# Substitutions in a minibinder against ribosomal protein eL8

The target is large ribosomal subunit protein eL8 from Candidatus Micrarchaeum.

Target sequence: MSKSYVKFEVSKDVMSKTYEALQLARQSGKIKKGVNEATKSIERGAAKLVVMAEDVEPEEVIMHLPQLCEQKKIPFTYVASKKDLGKSIGLSVQCAAVAVEELGGSAHAINDIIAQVTGVSGKPKEQKESKEQKPAEHEHKQEKPQHEHKQEPEAKKEEPKKEKSEEKHEHKAAEQSE

Starting binder sequence: QLYSKKEVFILLREKFEKEPELKKEFIRQFKALGYEVLEILEDPEATPEAFEAWLQEDDEESVRRMSEFLNQ

This is the structural model for those sequences.
């Protein structure tokens, strides 16, 4: 399936948001490019988010990064390819990993990505497999309560972004496939 | 001798073309950086300018280490 260093699955939506956030961070924040520089950034505690491509070979090049991020409590995520990762930060060559040290104009987007990959927002995958234990006394199990929403979430991090704005309608680049 | 970033690209590409067995030693010394650099050197569309842009941040130590490798 995936490489051993890919510790969790990332949706295409999160990957797309990640590419966009990196474009912003490159313009107005500070990023480090490449596994070597990302490693240094993590070790000195400067990285705020680390992004790794899923297609790195050999895996030994990059496999230390997830563990190092966990040790330093730095969030990390994945994108599908080195080519697209490099493109998102303005390179014409591939790039296997990026560390964001200063968020710049990407702060909102990156914080949203971090919430989704750390499970703070209660990622969807969990919600249904589980134990849904509601404090209901008799759980018959399938009962869809239709609640009004009187719950006023505080600062929930989830904004509705189902809007398909056509900003990148330009599908693309098929011609660039080299 | 220290080479510029563009010179490192050109000289490493020439060196590995003449002595391909040195790629393994390069990887052993440089590890992840070595793999990343070799991948760029082997891309026929990569240019010295693209390599320089990839190394643009803070890579003076990397350039020095690669220059030392070239001078061996």
């Amino acid at each position: 399936m995936s490489k051993s260093y890919v510790k969790f699955e990332v949706s295409k939506d999160v990957m797309s948001k990640t590419y966009e956030a990196l474009q912003l961070a490159r313009q107005s924040g500070k990023i480090k490019k490449g596994v070597n520089e990302a490693t240094k950034s993590i070790e000195r505690g400067a990285a705020k988010l680390v992004v790794m491509a899923e297609d790195v070979e050999p895996e030994e090049v990059i496999m230390h990064l997830p563990q190092l991020c966990e040790q330093k409590k730095i969030p990390f995520t994945y994108v599908a390819s080195k080519k697209d990762l490099g493109k998102s930060i303005g390179l014409s060559v591939q790039c296997a990993a990026v560390a964001v040290e200063e968020l710049g104009g990407s702060a909102h987007a990156i914080n949203d990505i971090i919430a989704q990959v750390t499970g703070v927002s209660g990622k969807p995958k969990e919600q249904k497999e589980s134990k849904e234990q509601k404090p209901a006394e008799h759980e018959h199990k399938q009962e869809k309560p239709q609640h009004e929403h009187k719950q006023e979430p505080e600062a929930k991090k989830e904004e509705p972004k189902k809007e398909k704005s056509e900003e990148k309608h330009e599908h693309k680049a098929a011609e660039q496939s080299e | 001798q220290l080479y510029s970033k563009k010179e490192v690209f050109i000289l490493l590409r020439e060196k590995f073309e003449k002595e391909p067995e040195l790629k393994k030693e390069f990887i052993r010394q440089f590890k992840a950086l070595g793999y990343e650099v070799l991948e760029i050197l082997e891309d026929p569309e990569a240019t010295p300018e693209a390599f320089e842009a990839w190394l643009q941040e803070d890579d003076e130590e990397s350039v020095r280490r690669m220059s030392e490798f070239l001078n061996q």

All structures and binding outcomes here are computed predictions, not experimental measurements.

## Round 1: A32V, Y35V, W54V and E57Q

Variant A32V/Y35V/W54V/E57Q has far lower predicted target affinity than the starting design, which remains the reference, the best design so far. In the reference, binder A32 and Y35 on helix 3 cover a nonpolar patch formed by target V35, P58 and V61. Binder W54 on helix 4 rests against target L91 and V93, while the binder's loop residue E57 makes no steady contact. The variant cannot be placed reliably. Losing two aromatic rings may strip away hydrophobic packing, but no single substitution can be blamed.

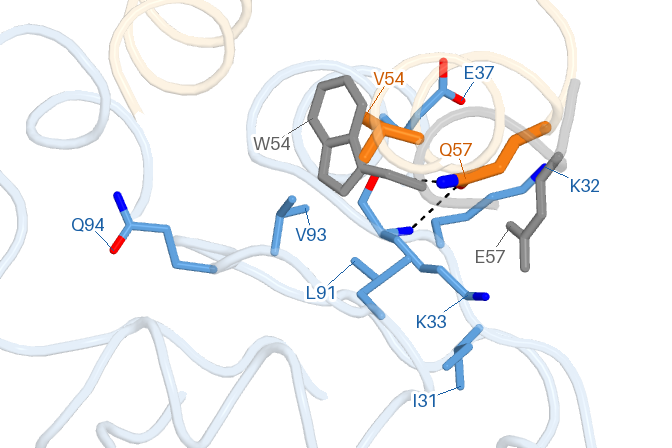
W54V and E57Q, with old side chains in gray, new ones in orange, and target residues including K33, L91 and V93 in blue. Throughout, dashed lines are the polar contacts of just the one model drawn; a bond that most other predictions lack is treated as absent in the text.

## Round 2: E39V, A53T, E57R and E61D

Binding is evaluated for E39V, A53T, E57R and E61D, which together are predicted to hurt it. In the reference, binder E39 on helix 3 and E61 on helix 5 form salt bridges with target K82 and K40, respectively, and the backbone of binder A53 hydrogen-bonds to target K33. Valine cannot keep a salt bridge, aspartate has less reach, and arginine adds positive charge. Poorer pairing with these lysines is plausible, although the variant's pose is uncertain.

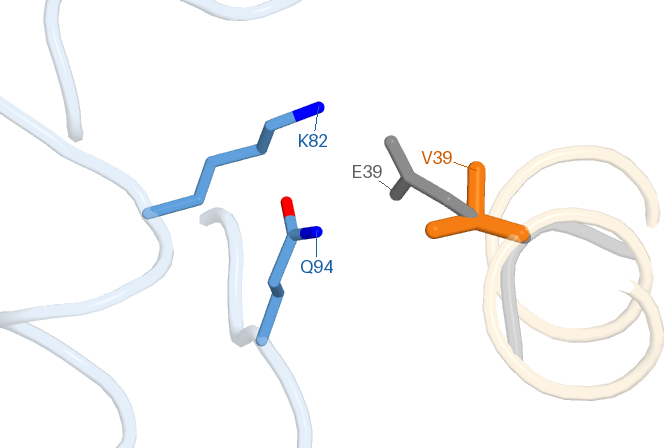
E39V beside target K82 and Q94, with the variant overlaid on the reference pose.

## Round 3: Y35P, E36Q, A50N and Q56N

For the Y35P/E36Q/A50N/Q56N variant, the predicted strength of binding shrinks sharply. In the reference, binder E36 lies against target G34 and V35 and hydrogen-bonds to the latter's backbone, whereas binder A50 and Q56 only graze the target. No dependable pose emerges for the variant. Proline removes the binder's Y35 ring and may distort helix 3, just where the neighbouring glutamate also loses its charge.

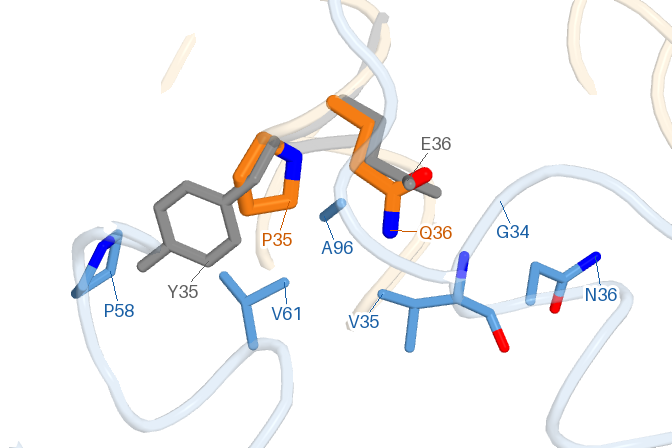
E36Q and Y35P overlaid on the reference pose, near target G34, V35, P58 and V61.

## Round 4: L33N

Variant L33N has a predicted target affinity similar to that of the reference and is not kept. On helix 3, asparagine sits against target N36 as leucine does. Binder E36 gains contact with target A96, including a hydrogen bond to its backbone, while binder D59 no longer packs against target E37. Binder position 33 apparently does not need to be hydrophobic, which fits its polar partner.

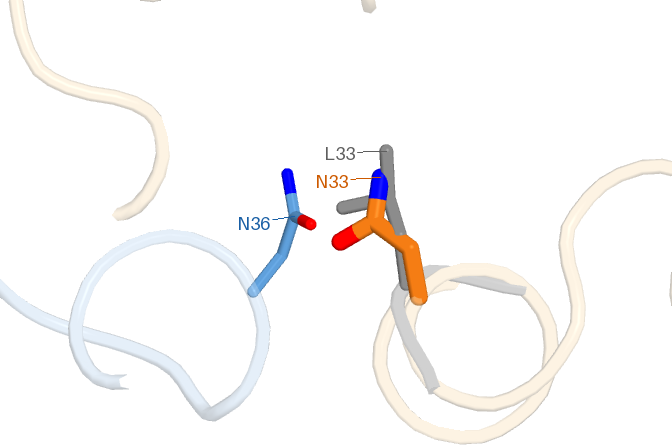
L33N next to target N36.

## Round 5: R13K, L33F, Q56D and N71K

Binding is evaluated for R13K, L33F, Q56D and N71K, which together neither help nor hurt it appreciably in the prediction. Binder F33 retains the contact with target N36, and D56 turns a glancing loop contact with target K33 into a salt bridge. Binder A32, however, loses its packing against target V35, so gain and loss may cancel. Binder positions 13 and 71 make no steady contact before or after. The reference stands.

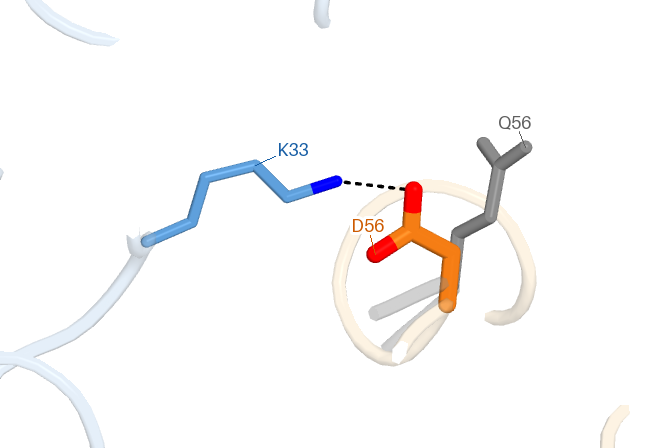
Q56D beside target K33.

## Round 6: W54H

For the W54H variant, the modelled strength of binding shrinks. The binder's tryptophan lies against target L91 and V93, whereas the histidine variant has no trustworthy placement. Histidine is smaller and considerably more polar, and its ring nitrogens may be costly to bury beside these aliphatic side chains.

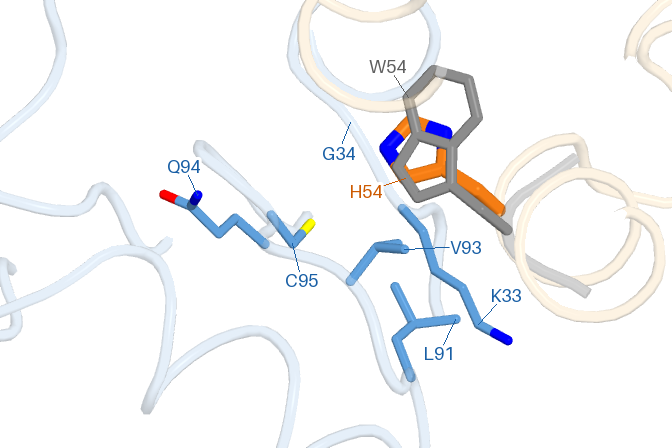
W54H among target residues including G34, L91 and V93.

## Round 7: L33I

Variant L33I has lower predicted target affinity than the reference. Isoleucine still meets target N36, but binder A32 loses its packing with target V35, binder D58 its salt bridge with target K32, and binder D59 its packing with target E37. Since asparagine is tolerated here, as is phenylalanine in combination, the cause may be isoleucine's branching next to the backbone, which could shift how helix 3 sits.

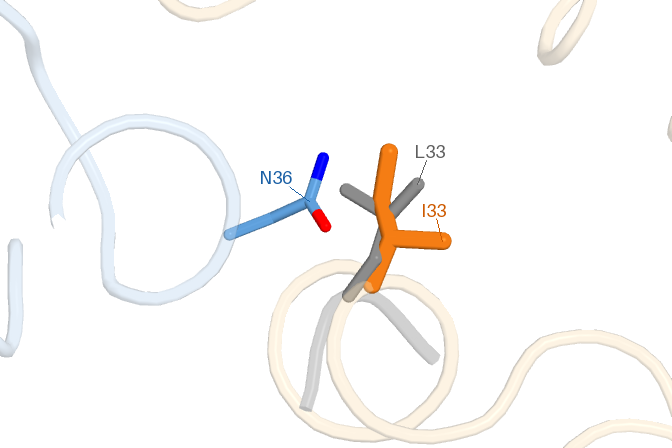
L33I next to target N36.

## Round 8: L33F, Y35N, I40T and E45Q

Binding is evaluated for L33F, Y35N, I40T and E45Q, which are predicted to hurt it severely. In the reference, binder I40 on helix 3 touches target V93, and the binder's loop residue E45 has no steady partner. The variant's pose is unresolved. Because L33F is tolerated in round 5, suspicion falls on Y35N and I40T, which put small polar groups where the reference meets nonpolar surface.

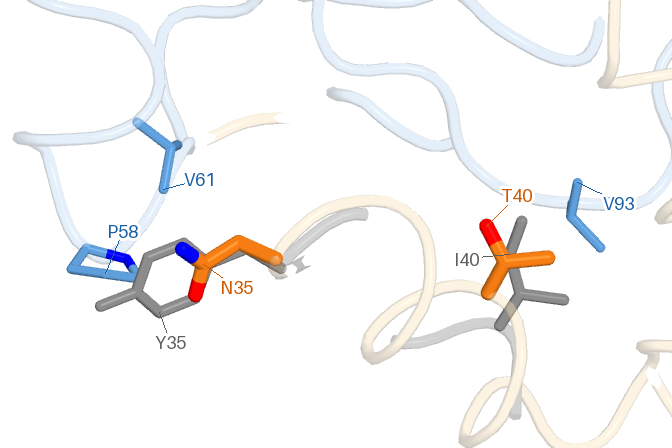
Y35N and I40T with target P58, V61 and V93.

## Round 9: L33I, Y35H, E45N and D58L

For the L33I/Y35H/E45N/D58L variant, the computed strength of binding shrinks greatly. Its contacts cannot be assigned, but leucine cannot reproduce the salt bridge from binder D58 to target K32, and histidine probably covers target P58 and V61 less well than tyrosine. L33I is already unfavorable alone, and the other substitutions may compound its effect.

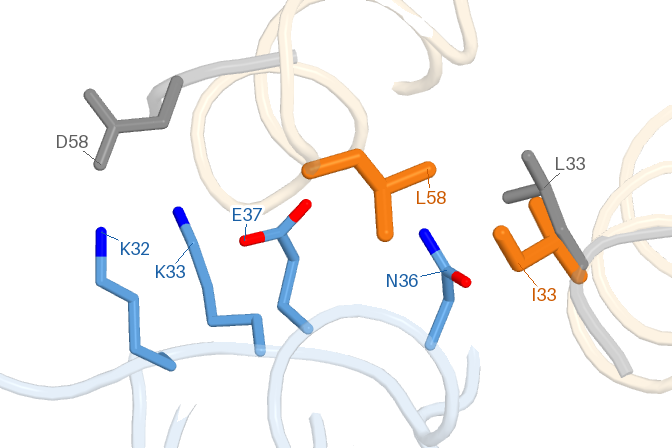
D58L and L33I overlaid on the reference pose, with target K32, K33, N36 and E37.

## Round 10: A46P

Variant A46P has far lower predicted target affinity than the reference. Binder A46 lies in the loop between helices 3 and 4 and only brushes target V93, and the variant yields no reliable pose. So slight a contact does not explain the loss. Proline restricts the backbone and may misalign the two flanking helices.

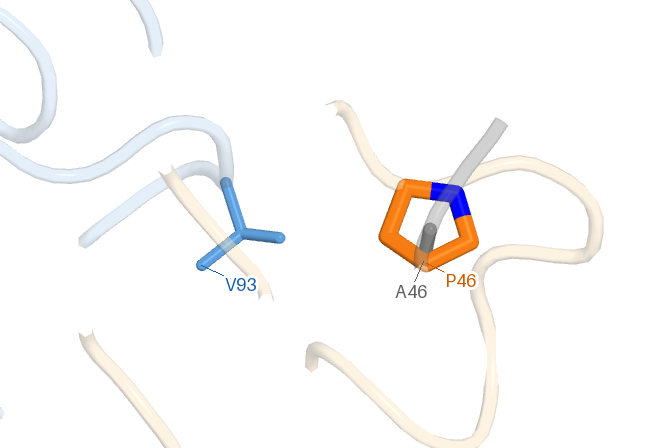
A46P near target V93, overlaid on the reference pose.

## Round 11: L33Y, E36R, I40M and A50Y

Binding is evaluated for L33Y, E36R, I40M and A50Y, which are predicted to hurt it greatly. All four introduce longer or bulkier side chains at or beside the interface, and the variant cannot be positioned with confidence. Crowding is one possible cause. Arginine also cannot accept a hydrogen bond, as binder E36 presumably does from the backbone of target V35.

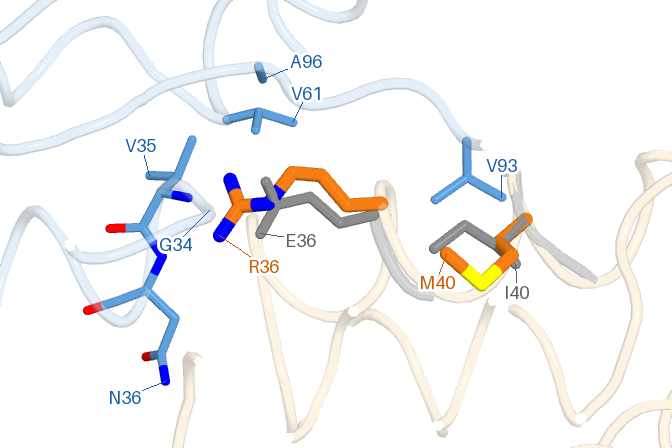
E36R and I40M overlaid on the reference pose, near target G34, V35, V93 and A96.

## Round 12: A32S, Y35N, E45K and S62Q

For the A32S/Y35N/E45K/S62Q variant, the expected strength of binding shrinks steeply. In the reference, binder S62 on helix 5 only skims target N36, and binder E45 lacks a steady contact. The variant has no clear pose, but A32S and Y35N seem the likelier causes, since both bring polar groups to the patch of target V35, P58 and V61. The starting design is still the reference.

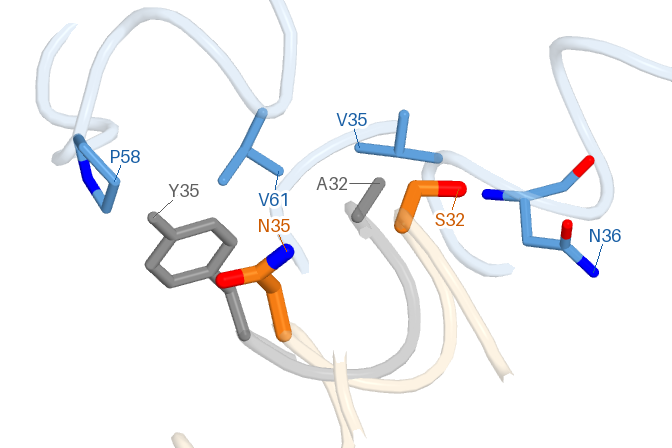
A32S and Y35N with target V35, N36, P58 and V61.

## Round 13: W54F

Variant W54F has higher predicted target affinity and becomes the reference. Where tryptophan contacts target L91 and V93, phenylalanine settles against target G34. Glycine has no side chain, so a compact nonpolar ring may fit closely over its backbone. The contrast with histidine in round 6 suggests that a smaller ring helps only if it is also hydrophobic.

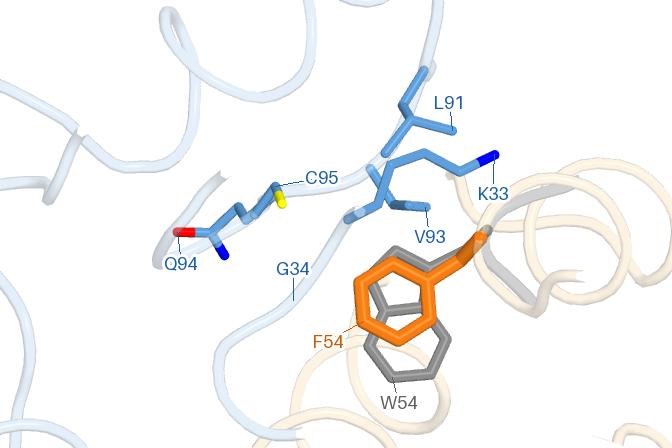
W54F among target residues including G34, L91 and V93.

## Round 14: Q56L

Binding is evaluated for Q56L, which is predicted to hurt it and is not kept. In the reference, which now carries F54, the binder's loop residue Q56 lies against target K32 and K33. Leucine makes no lasting contact. A polar side chain probably suits these charged neighbours better than a hydrocarbon does.

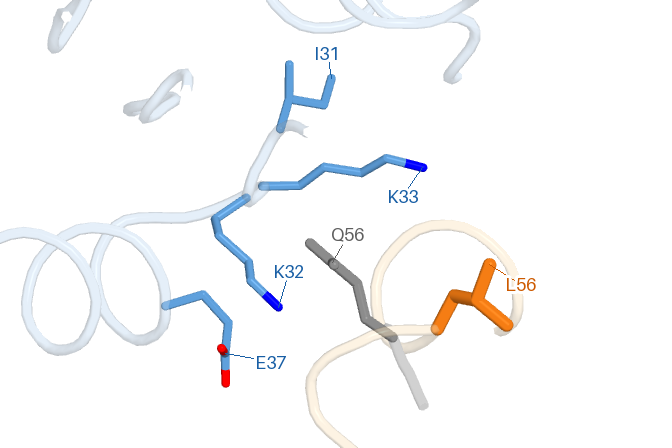
Q56L with target I31, K32, K33 and E37.

## Round 15: K31G, A50D, L55F and Q56D

For the K31G/A50D/L55F/Q56D variant, the predicted strength of binding grows greatly, making it the new reference. Binder D56 forms a salt bridge with target K32, which binder D58 gives up, and also lies near the like charge of target E37. Binder F55 gains a light touch on target K33, and binder E39 gains packing against target Q94. Binder position 50 still only grazes target S92 and V93, and binder position 31 remains without steady contact.

No substitution can be credited alone, particularly as Q56D brings no net gain in the combination tried in round 5. These modest contact changes do not fully explain the size of the improvement, and altered loop geometry may contribute.

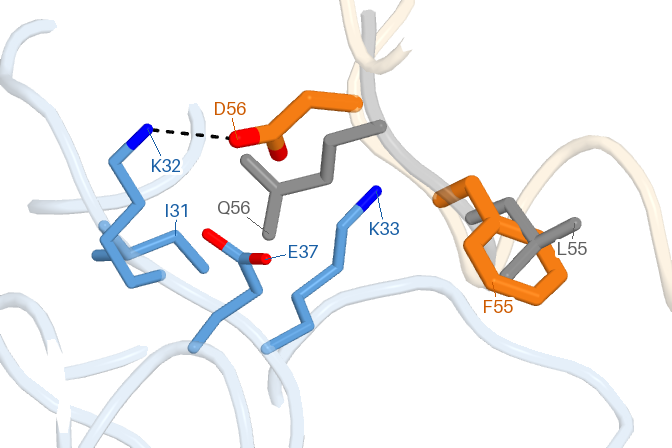
Q56D and L55F with target I31, K32, K33 and E37.

## The final design

The best design overall carries K31G, A50D, W54F, L55F and Q56D. It is predicted to bind far better than the starting design, and its interface is modelled with confidence.

Final binder sequence: QLYSKKEVFILLREKFEKEPELKKEFIRQFGALGYEVLEILEDPEATPEDFEAFFDEDDEESVRRMSEFLNQ

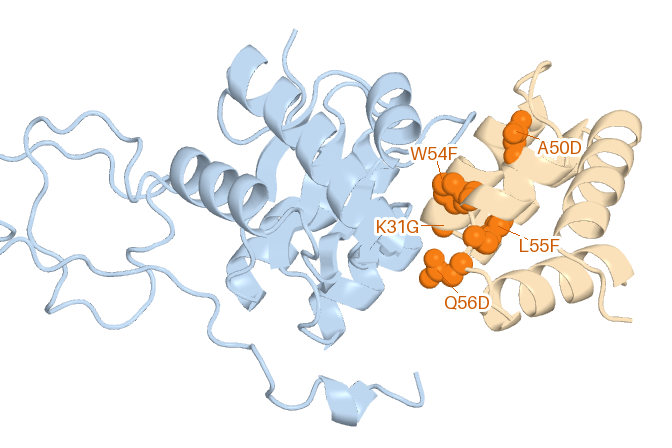
The final complex, with the target in pale blue, the binder in pale orange, and side chains that differ from the start as orange spheres.

## What eL8 wants from a binder

The predictions favor an interface carried by binder helix 3, helix 4 and the loop that follows. On helix 3, the small A32 meets target V35, the aromatic Y35 covers target P58 and V61, and the aliphatic I40 meets target V93. Binder E36 hydrogen-bonds to the backbone of target V35, and binder E39 pairs with target K82. Every variant altering these five positions fares worse, though always with other substitutions present, so their individual importance is inferred. Binder position 33, facing target N36, accepts leucine, asparagine and apparently phenylalanine.

On helix 4, the backbone of binder A53 bonds to target K33, and phenylalanine is the best residue tried at position 54, lying over target G34. Binder position 56 appears to prefer a polar or acidic side chain beside target K32 and K33.

The predictions disfavor isoleucine at binder position 33, proline at 46, histidine at 54 and leucine at 56, each tested alone. With less certainty, they also argue against giving up the binder's Y35 ring, placing polar groups against the target's valines, or removing acids that pair with its lysines.